A tyrosine on the last strand of the Veg protein, from the Terrabacteria group, lay within reach of all three heavy-chain CDRs of the starting antibody Fv. The site around it took in neighbouring strands, a helix and both ends of the target chain. All structures here were computed, and every verdict on binding came from a prediction rather than a measurement.

Target sequence: MNISDIRDEIKSLVNKEIMLKVSGSRAKTTMMKGIVNEVYSNIFTVLVDGVNKSFTYADVAIGDVCIYHM

Starting design: VH: QVQLVQSGAEVKKPGASVKVSCKASGYTFDDFAINWVRQAPGQGLEWMGLIIVIVGETNYAQKLQGRVTMTTDTSTSTAYMELRSLRSDDTAVYYCARGLIFRGLDYWGQGTLVTVSS VL: DIQMTQSPSSLSASVGDRVTITCKASQNIHTRLGWYQQKPGKAPKRLIYSASRLSSGVPSRFSGSGSGTEFTLTISNLQPEDFATYYCQQDLDLPFTFGQGTKLEIK

The two are predicted to dock like this:
């Protein structure tokens, strides 16, 4: 899926709870749960434990951010 | 190359339990969710629930809440679905299917027939 | 819960025909819709995901379209292997829900 396709799909999840698997450098994986908040041209935000965290659509496209339906 | 292989058919009496296995191969098991879908004879498809493999978190269809448990064993890349307090209307083919958001249910197991009769 | 309604419930057609199957959602599901083919005694097979995206290995005579609440699966140049039951499924919200199915039979 390309960037614009991913952005459109994330728009469908606004105000819905999701699980994210975030792969970092050095093989580190972080799991987080939050509510999709805002969708911008190149990033979207997820409210995680009261804090807005930003993610790029590019990271979703390459698999560095995996999203699961809750 | 992606493959989901399920355990064999089961015949049960009402009130019993059944546990169906689904062994995954050809992909990174932890990267996906496993969904369970059933189909009564001559009927359509009914989603039962899913498990997010890496964290073990589940979501079940409300009509099955309290009767179903979904688990995984990551060391064997195997998912399990247990349905308790079986009734005759639980007679169905039970499928496991791999899922990830935006992708649907891309690979399915071959199905497991569970027959519940008195 | 999001209800999915397919039409028609059954359809008779001949090899070479063009057929269209419709799926309606009870609320806006954007493009979160999949199409699945099932032959007797077999597991369902994903044909289309995200309303219009063709799964790998699926012939190009299959196409999906629609967004919001109305979706179509079109099969052009119908082949003998296309006679099966077709299901739509929304994957926007849990519980995921399927249409009741459309049985496509040879005329």
């Amino acid at each position: 899926m390309n960037i614009s396709d991913i952005r459109d799909e994330i728009k469908s999840l606004v105000n819905k709870e999701i699980m994210l698997k975030v792969s970092g450098s050095r093989a580190k994986t972080t799991m987080m749960k939050g509510i999709v908040n805002e969708v911008y041209s190149n990033i979207f935000t997820v409210l995680v434990d009261g804090v807005n965290k930003s993610f790029t659509y590019a990271d979703v496209a390459i698999g560095d951010v995996c999203i699961y339906h809750m | 190359q992606v493959q989901l292989v399920q355990s064999g058919a089961e015949v049960k009496k009402p009130g019993a339990s059944v546990k169906v296995s689904c062994k995954a191969s050809g992909y990174t098991f932890d990267d996906f969710a496993i969904n369970w879908v059933r189909q009564a004879p001559g009927q359509g498809l009914e989603w039962m629930g899913l498990i997010i493999v890496i964290v073990g978190e589940t979501n079940y269809a409300q009509k099955l809440q309290g009767r179903v448990t979904m688990t995984t064993d990551t060391s064997t890349s195997t998912a399990y679905m247990e349905l308790r307090s079986l009734r005759s209307d639980d007679t169905a083919v039970y499928y496991c299917a791999r899922g990830l958001i935006f992708r649907g249910l891309d690979y399915w197991g071959q199905g497991t027939l569970v027959t519940v009769s008195s | 819960d999001i209800q999915m309604t397919q039409s028609p419930s059954s359809l008779s057609a001949s090899v070479g025909d063009r057929v269209t199957i419709t799926c309606k959602a009870s609320q806006n599901i954007h493009t979160r819709l999949g199409w699945y083919q099932q032959k007797p005694g077999k597991a369902p097979k994903r044909l289309i995901y995200s309303a219009s995206r063709l799964s790998s290995g699926v012939p190009s005579r299959f196409s999906g379209s629609g967004s919001g609440t109305e979706f179509t699966l079109t099969i052009s140049n119908l082949q003998p292997e296309d006679f099966a039951t077709y299901y739509c499924q929304q994957d926007l919200d849990l519980p995921f829900t399927f249409g009741q199915g459309t049985k496509l039979e040879i005329k």

HC and LC mark the antibody's heavy and light chains, each numbered sequentially and not by an antibody scheme. Residues without either label belong to the target.

## Trial 1: LC 31

LC threonine 31, in CDR-L1, was changed to serine. The threonine had only grazed target Glu9. In the serine variant, predicted recognition of the target was intact, and the starting design was kept. Serine made no lasting contact, so the missing methyl group probably contributed little.

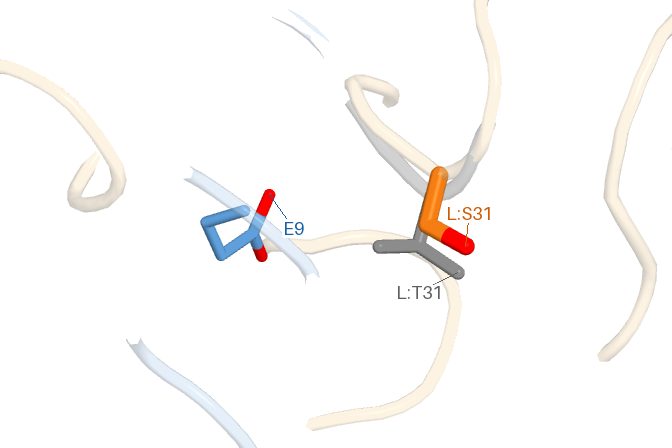
LC threonine 31 to serine beside target Glu9, with the old side chain gray, the new one orange and the target blue. Throughout, dashed lines are the polar contacts of just the one model drawn; some don't hold up in repeat predictions, and the text doesn't count them.

## Trial 2: HC 32 and 101, LC 94 and 96

This trial combined HC phenylalanine 32 to valine, HC isoleucine 101 to valine, LC leucine 94 to phenylalanine and LC phenylalanine 96 to histidine. HC Phe32 had brushed Tyr68, and HC Ile101 in CDR-H3 had rested against Leu13, Ile67 and His69. In CDR-L3, both LC residues had touched His69, with LC Leu94 also reaching Met70.

Together the edits weakened predicted binding and were dropped. HC Val32 still brushed Tyr68, HC Val101 lay on Ile67 and Tyr68, LC Phe94 kept only Met70, and LC His96 had no stable partner. Uncovering His69 may have been costly, though no single edit could be blamed.

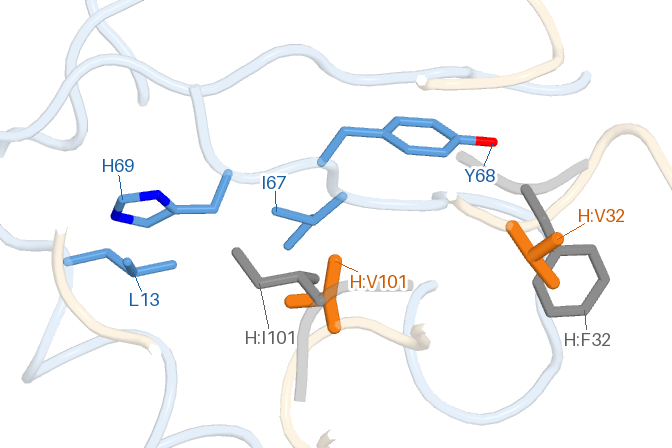
HC isoleucine 101 to valine and HC phenylalanine 32 to valine, with target Leu13, Ile67, Tyr68 and His69.

## Trial 3: LC 32

LC arginine 32 in CDR-L1, which had lain against helix residue Glu9 in a salt bridge, became histidine. This variant was expected to bind far more tightly and became the best design so far.

Histidine packed against Glu9 and Ser12 and hydrogen-bonded to the serine. HC Arg103 took up a salt bridge to Glu9, while LC Ser50 lost its hydrogen bond there. A shorter, largely uncharged side chain may have fitted better against the helix.

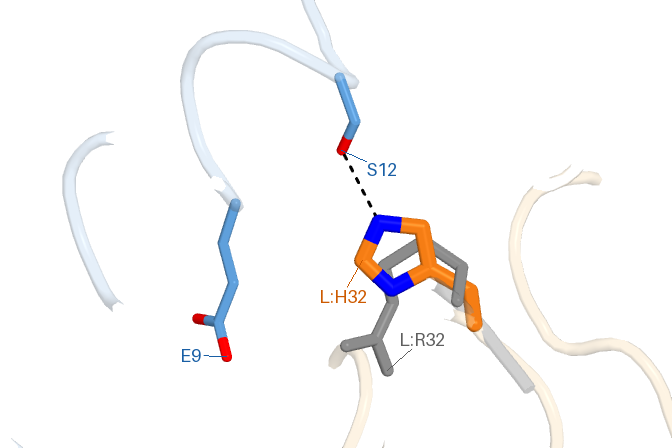
LC arginine 32 to histidine, with target Glu9 and Ser12.

## Trial 4: HC 101

HC isoleucine 101, seated against Leu13, Ile67 and His69, was changed to phenylalanine. Predicted recognition was poorer, and isoleucine stayed. The ring kept those partners and added Tyr68 and a backbone-to-backbone hydrogen bond with Ile67. However, HC Phe102 left His69 and HC Arg103 lost its bridge to Glu9, so the local gain may have come at its neighbours' expense.

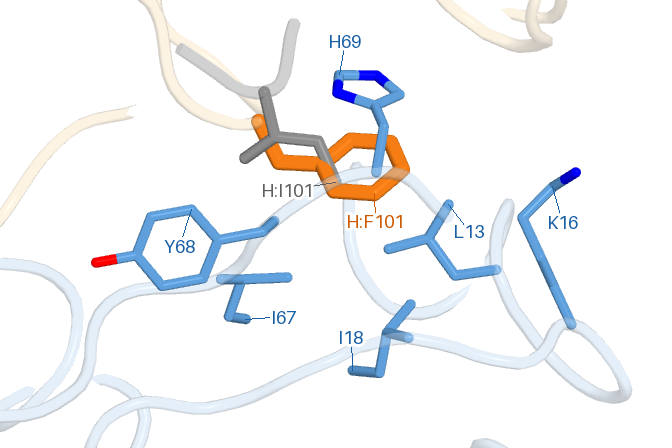
HC isoleucine 101 to phenylalanine, with target Leu13, Ile67, Tyr68 and His69.

## Trial 5: HC 103

The edit was HC arginine 103 to threonine, in CDR-H3, where arginine had touched Met1 and paired with Glu9. It weakened modelled binding and was not kept. Threonine made no steady contact, and HC Phe102 came away from Leu13 and His69. The short side chain presumably could not replace the arginine's reach or charge.

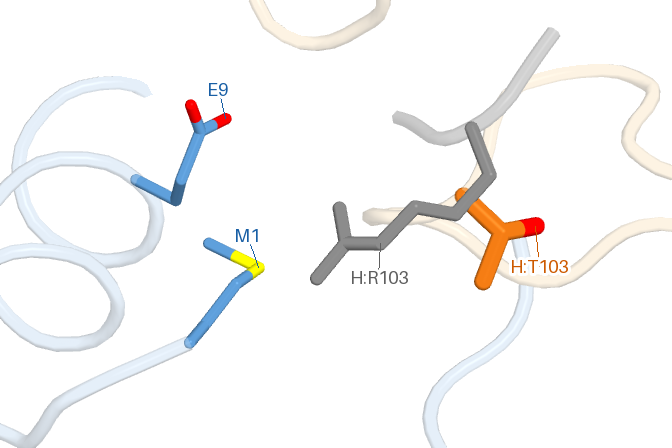
HC arginine 103 to threonine, with target Met1 and Glu9.

## Trial 6: LC 92

LC leucine 92 in CDR-L3 became arginine. Leucine had leaned on Lys16, with its backbone hydrogen-bonded to His69. The variant was expected to bind far less tightly than the best design so far and was discarded. Arginine hydrogen-bonded to the backbone of Ser12 and, through its own backbone, to Lys16, but the His69 bond was gone. Its positive charge also sat close to that of Lys16, a likely source of repulsion.

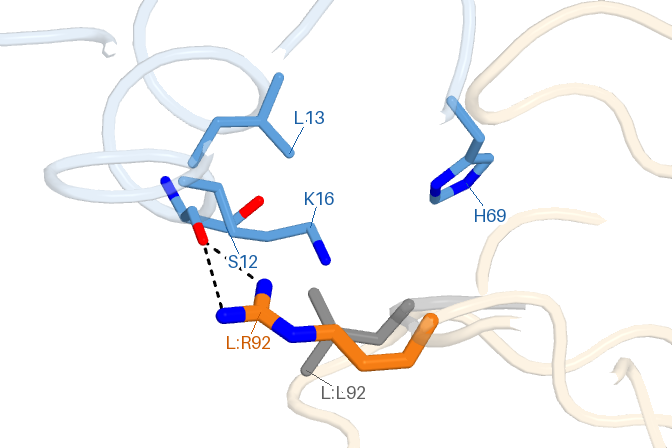
LC leucine 92 to arginine, with target Ser12, Leu13, Lys16 and His69.

## Trial 7: LC 93

LC aspartate 93, the CDR-L3 salt-bridge partner of Lys16, was changed to proline. Predicted recognition was much poorer, so aspartate remained. Proline held no steady contact, and LC Leu92 lost its backbone bond to His69. Losing the charge pair was the likely cause, perhaps compounded by proline's constraint on the loop.

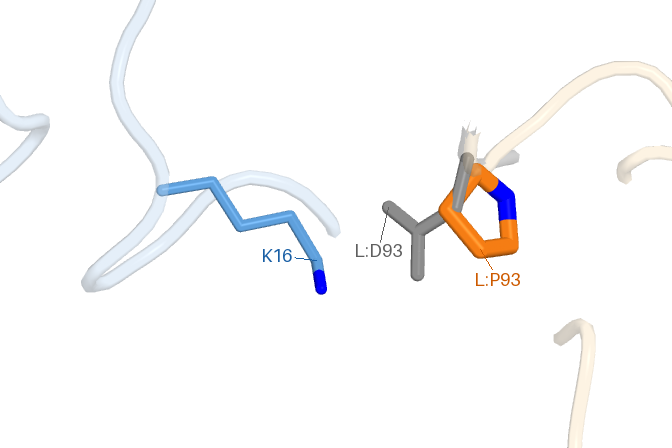
LC aspartate 93 to proline, with target Lys16.

## Trial 8: HC 101

HC isoleucine 101 was changed to threonine at its seat against Leu13, Ile67 and His69. The edit weakened computed binding and was set aside. Threonine kept His69 and hydrogen-bonded to the Ile67 backbone but no longer packed against Leu13 or Ile67. A small polar side chain was probably a poor match for this hydrophobic patch.

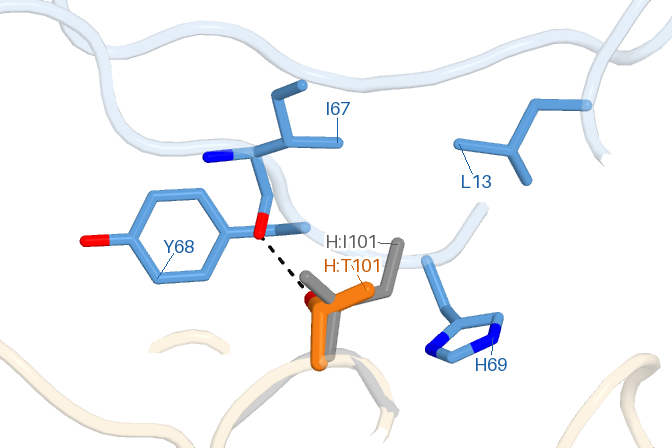
HC isoleucine 101 to threonine, with target Leu13, Ile67, Tyr68 and His69.

## Trial 9: HC 30 and 102, LC 93 and 94

The edits were HC aspartate 30 to phenylalanine, HC phenylalanine 102 to leucine, LC aspartate 93 to asparagine and LC leucine 94 to phenylalanine. HC Asp30 had skimmed Tyr68, and HC Phe102 had covered Glu9, Leu13 and His69. LC Asp93 had paired with Lys16, and LC Leu94 had touched His69 and Met70.

The variant was expected to bind far less tightly and was not carried forward. HC Phe30 and LC Phe94 kept their predecessors' contacts, but HC Leu102 retained only Glu9, and LC Asn93 offered Lys16 a hydrogen bond without a charge. Either loss could have mattered.

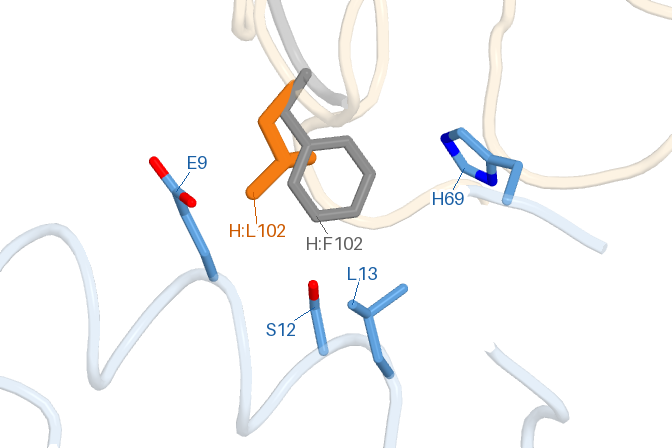
HC phenylalanine 102 to leucine, with target Glu9, Ser12, Leu13 and His69.

## Trial 10: HC 103

HC arginine 103, in contact with Met1 and salt-bridged to Glu9, became tyrosine. Predicted recognition was poorer, and arginine was retained. Tyrosine still reached Met1 but could not form the salt bridge, and HC Phe102 left His69. As with threonine, losing the Glu9 pairing seemed costly in this background.

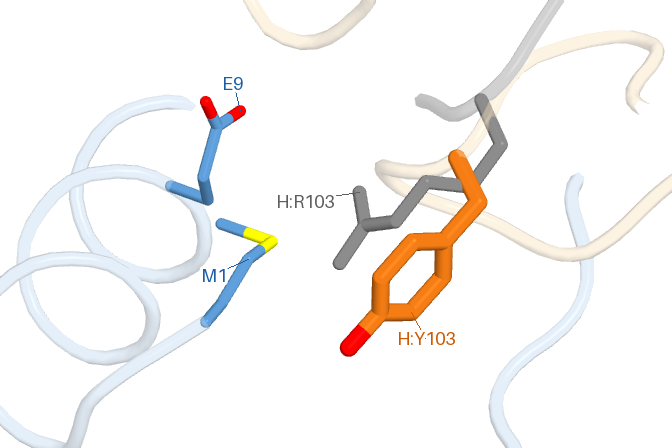
HC arginine 103 to tyrosine, with target Met1 and Glu9.

## Trial 11: HC 54

HC isoleucine 54 in CDR-H2, which lay across strand residues Lys21 and Met31, was changed to leucine. This left modelled binding about as it was, and isoleucine stayed. Leucine met the same residues, suggesting that the exact branching of the side chain mattered little here.

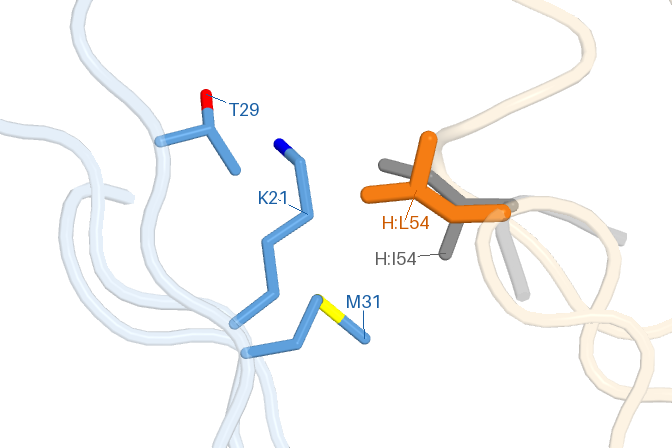
HC isoleucine 54 to leucine, with target Lys21, Thr29 and Met31.

## Trial 12: HC 31 and 100, LC 53 and 93

This trial joined HC aspartate 31 to asparagine, HC leucine 100 to glycine, LC arginine 53 to leucine and LC aspartate 93 to phenylalanine. HC Asp31 had paired with Lys21 and made a backbone hydrogen bond to Tyr68, which HC Leu100 grazed. LC Arg53 had paired with Asp5, and LC Asp93 with Lys16.

The variant was expected to bind far less tightly and was dropped. The complex could not be modelled reliably, so no new contacts could be read. Removing charged partners for Asp5, Lys16 and Lys21 at once was a plausible cause.

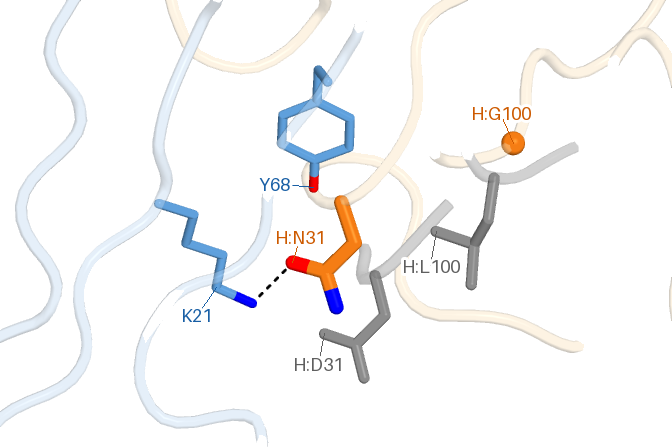
HC aspartate 31 to asparagine and HC leucine 100 to glycine, with target Lys21 and Tyr68.

## Trial 13: HC 30, 54, 101 and 103

On the HC, aspartate 30 became arginine, isoleucine 54 glutamate, isoleucine 101 tyrosine and arginine 103 leucine. In that order, the old residues had skimmed Tyr68; lain on Lys21 and Met31; rested against Leu13, Ile67 and His69; and touched Met1 while pairing with Glu9. Predicted recognition was better, and all these edits entered the best design so far.

HC Arg30 made a backbone hydrogen bond to Lys21, and HC Glu54 added a salt bridge to that lysine while keeping the old packing. HC Tyr101 added Tyr68 and a backbone-to-backbone bond with Ile67, whereas HC Leu103 had no steady contact. The extra bonds to Lys21 may have helped, but no edit was isolated. Phenylalanine at HC 101 had made the same contacts as tyrosine and fared worse on its own.

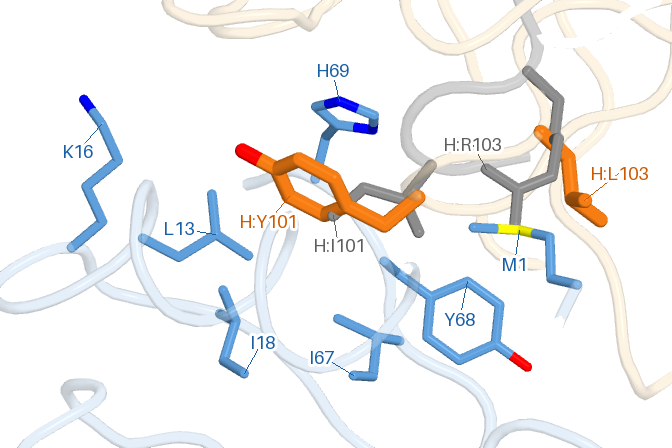
HC isoleucine 101 to tyrosine and HC arginine 103 to leucine, with target Met1, Leu13, Ile67, Tyr68 and His69.

## Trial 14: LC 93

LC aspartate 93, still paired with Lys16, was changed to tryptophan. The edit greatly weakened predicted binding and was discarded. The indole lay against Lys16, but packing apparently could not stand in for an opposite charge.

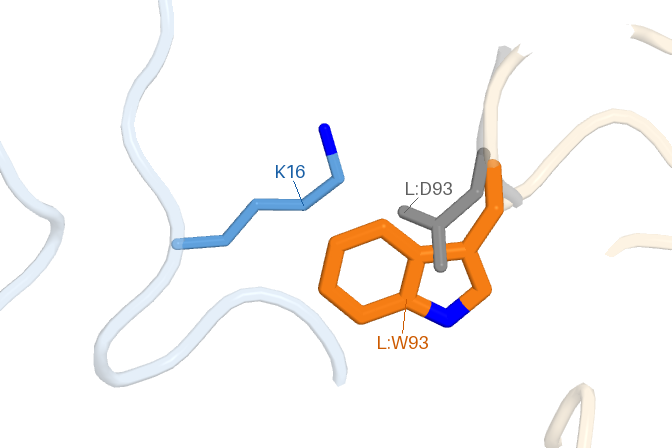
LC aspartate 93 to tryptophan, with target Lys16.

## Trial 15: HC 30, 54, 57 and 101

HC arginine 30 went back to aspartate, HC glutamate 54 and HC tyrosine 101 went back to isoleucine, and HC glutamate 57 in CDR-H2 became valine. HC Arg30 and HC Glu54 had bonded to Lys21, HC Glu57 had paired with Lys33, and HC Tyr101 had covered Leu13 and Ile67 through His69.

The variant was expected to bind far less tightly, and none of its edits was kept. HC Asp30 only grazed Lys21 and Tyr68, and HC Ile54 packed without a salt bridge. HC Val57 merely brushed Met19 and Met70, and HC Ile101 lost Tyr68 but kept the Ile67 backbone bond. The lost pairings with Lys21 and Lys33 probably contributed, though their shares were unknown.

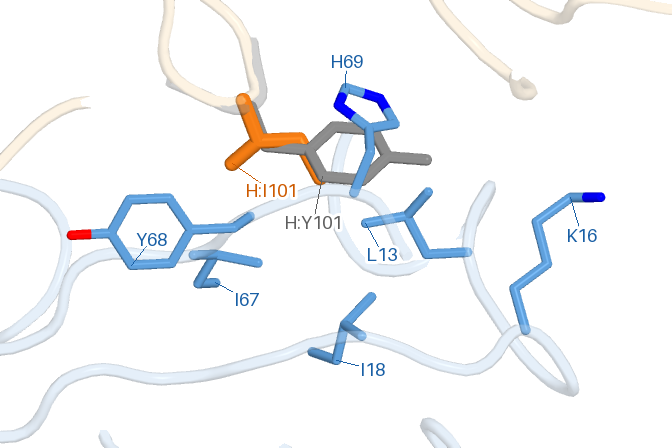
HC tyrosine 101 to isoleucine, with target Leu13, Ile67, Tyr68 and His69.

## Trial 16: LC 93

LC aspartate 93 to proline was tried in the updated background, where aspartate again bridged to Lys16. Predicted recognition was much poorer, and aspartate stayed. Proline had no stable partner, LC Leu92 came off Lys16, and HC Tyr101 came off Tyr68. The HC edits had apparently not eased the need for this salt bridge.

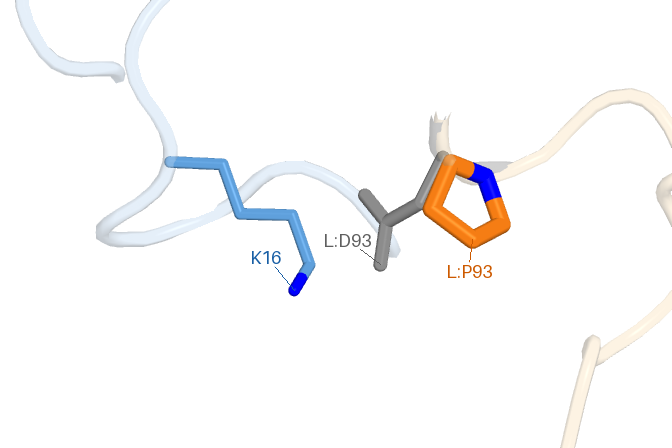
LC aspartate 93 to proline, shown beside target Lys16.

## Trial 17: LC 32

LC histidine 32, by then hydrogen-bonded to Glu9 and Ser12, was changed to leucine. The edit strengthened modelled binding and was taken into the best design so far. Leucine touched Glu9, Ser12 and Leu13 only lightly, while HC Tyr101 gained contact with Ile18. The contacts did not clearly explain the gain, but the progression from arginine through histidine to leucine suggested that a compact, uncharged residue mattered more than polar bonds here.

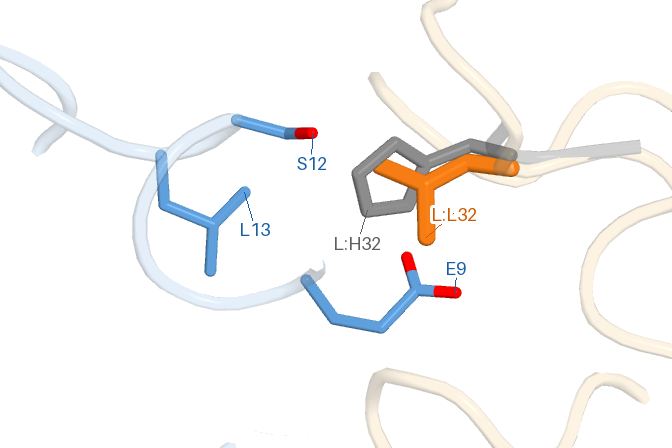
LC histidine 32 to leucine, with target Glu9, Ser12 and Leu13.

## Trial 18: HC 100

HC leucine 100 in CDR-H3, resting on Cys66 and Tyr68, became phenylalanine. The variant was expected to bind less tightly, so leucine was kept. The ring touched the same residues, and the contacts left the decline unexplained.

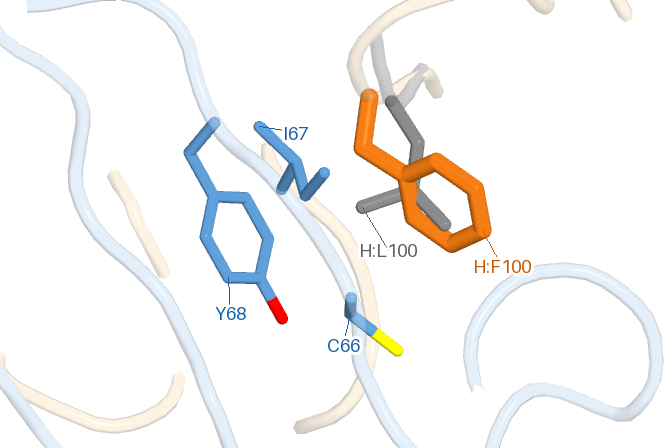
HC leucine 100 to phenylalanine, with target Cys66, Ile67 and Tyr68.

## The resulting design

The best design overall came from trial 17. It differed from the start by HC Arg30, Glu54, Tyr101 and Leu103 and by LC Leu32. Its interface was modelled with confidence, and it was predicted to bind far better than the starting design.

Final design: VH: QVQLVQSGAEVKKPGASVKVSCKASGYTFRDFAINWVRQAPGQGLEWMGLIIVEVGETNYAQKLQGRVTMTTDTSTSTAYMELRSLRSDDTAVYYCARGLYFLGLDYWGQGTLVTVSS VL: DIQMTQSPSSLSASVGDRVTITCKASQNIHTLLGWYQQKPGKAPKRLIYSASRLSSGVPSRFSGSGSGTEFTLTISNLQPEDFATYYCQQDLDLPFTFGQGTKLEIK

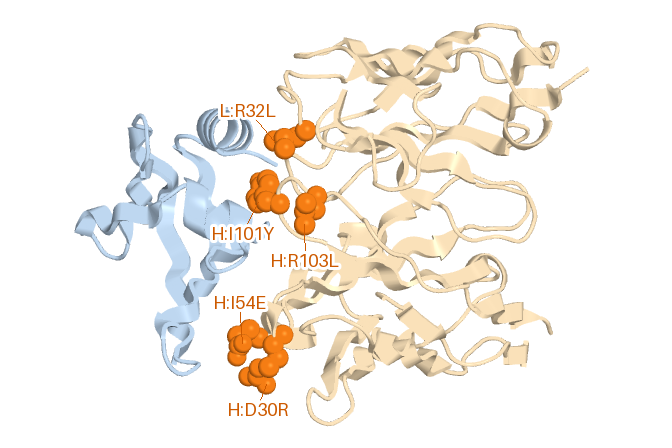
The final complex, with the target pale blue, the binder pale orange and the side chains that differ from the start as orange spheres.

## What the target wanted

The predictions favored acidic partners for the target's lysines. The clearest case was LC Asp93 opposite Lys16, where every replacement, alone or in combination, fared far worse. HC Asp31 and HC Glu54 paired with Lys21, HC Glu57 with Lys33, and LC Arg53 with the acidic Asp5, though these pairings were tested only among other edits.

Between these charges, the favored design used hydrophobic and aromatic side chains. HC Tyr101 spanned Leu13, Ile18 and Ile67 through His69, and HC Phe102 covered the helix. HC Leu100 lay on Cys66 and Tyr68, HC Ile52 and HC Val55 on Met19, and LC Leu94 and LC Phe96 on His69. At LC 32, facing the helix, the predictions favored a compact, uncharged residue.

They argued against a positive charge at LC 92 beside Lys16, threonine at HC 101, and phenylalanine alone at HC 100 or 101. Replacing HC Arg103 by itself was also unfavorable while it paired with Glu9, although leucine was accommodated there alongside other HC edits.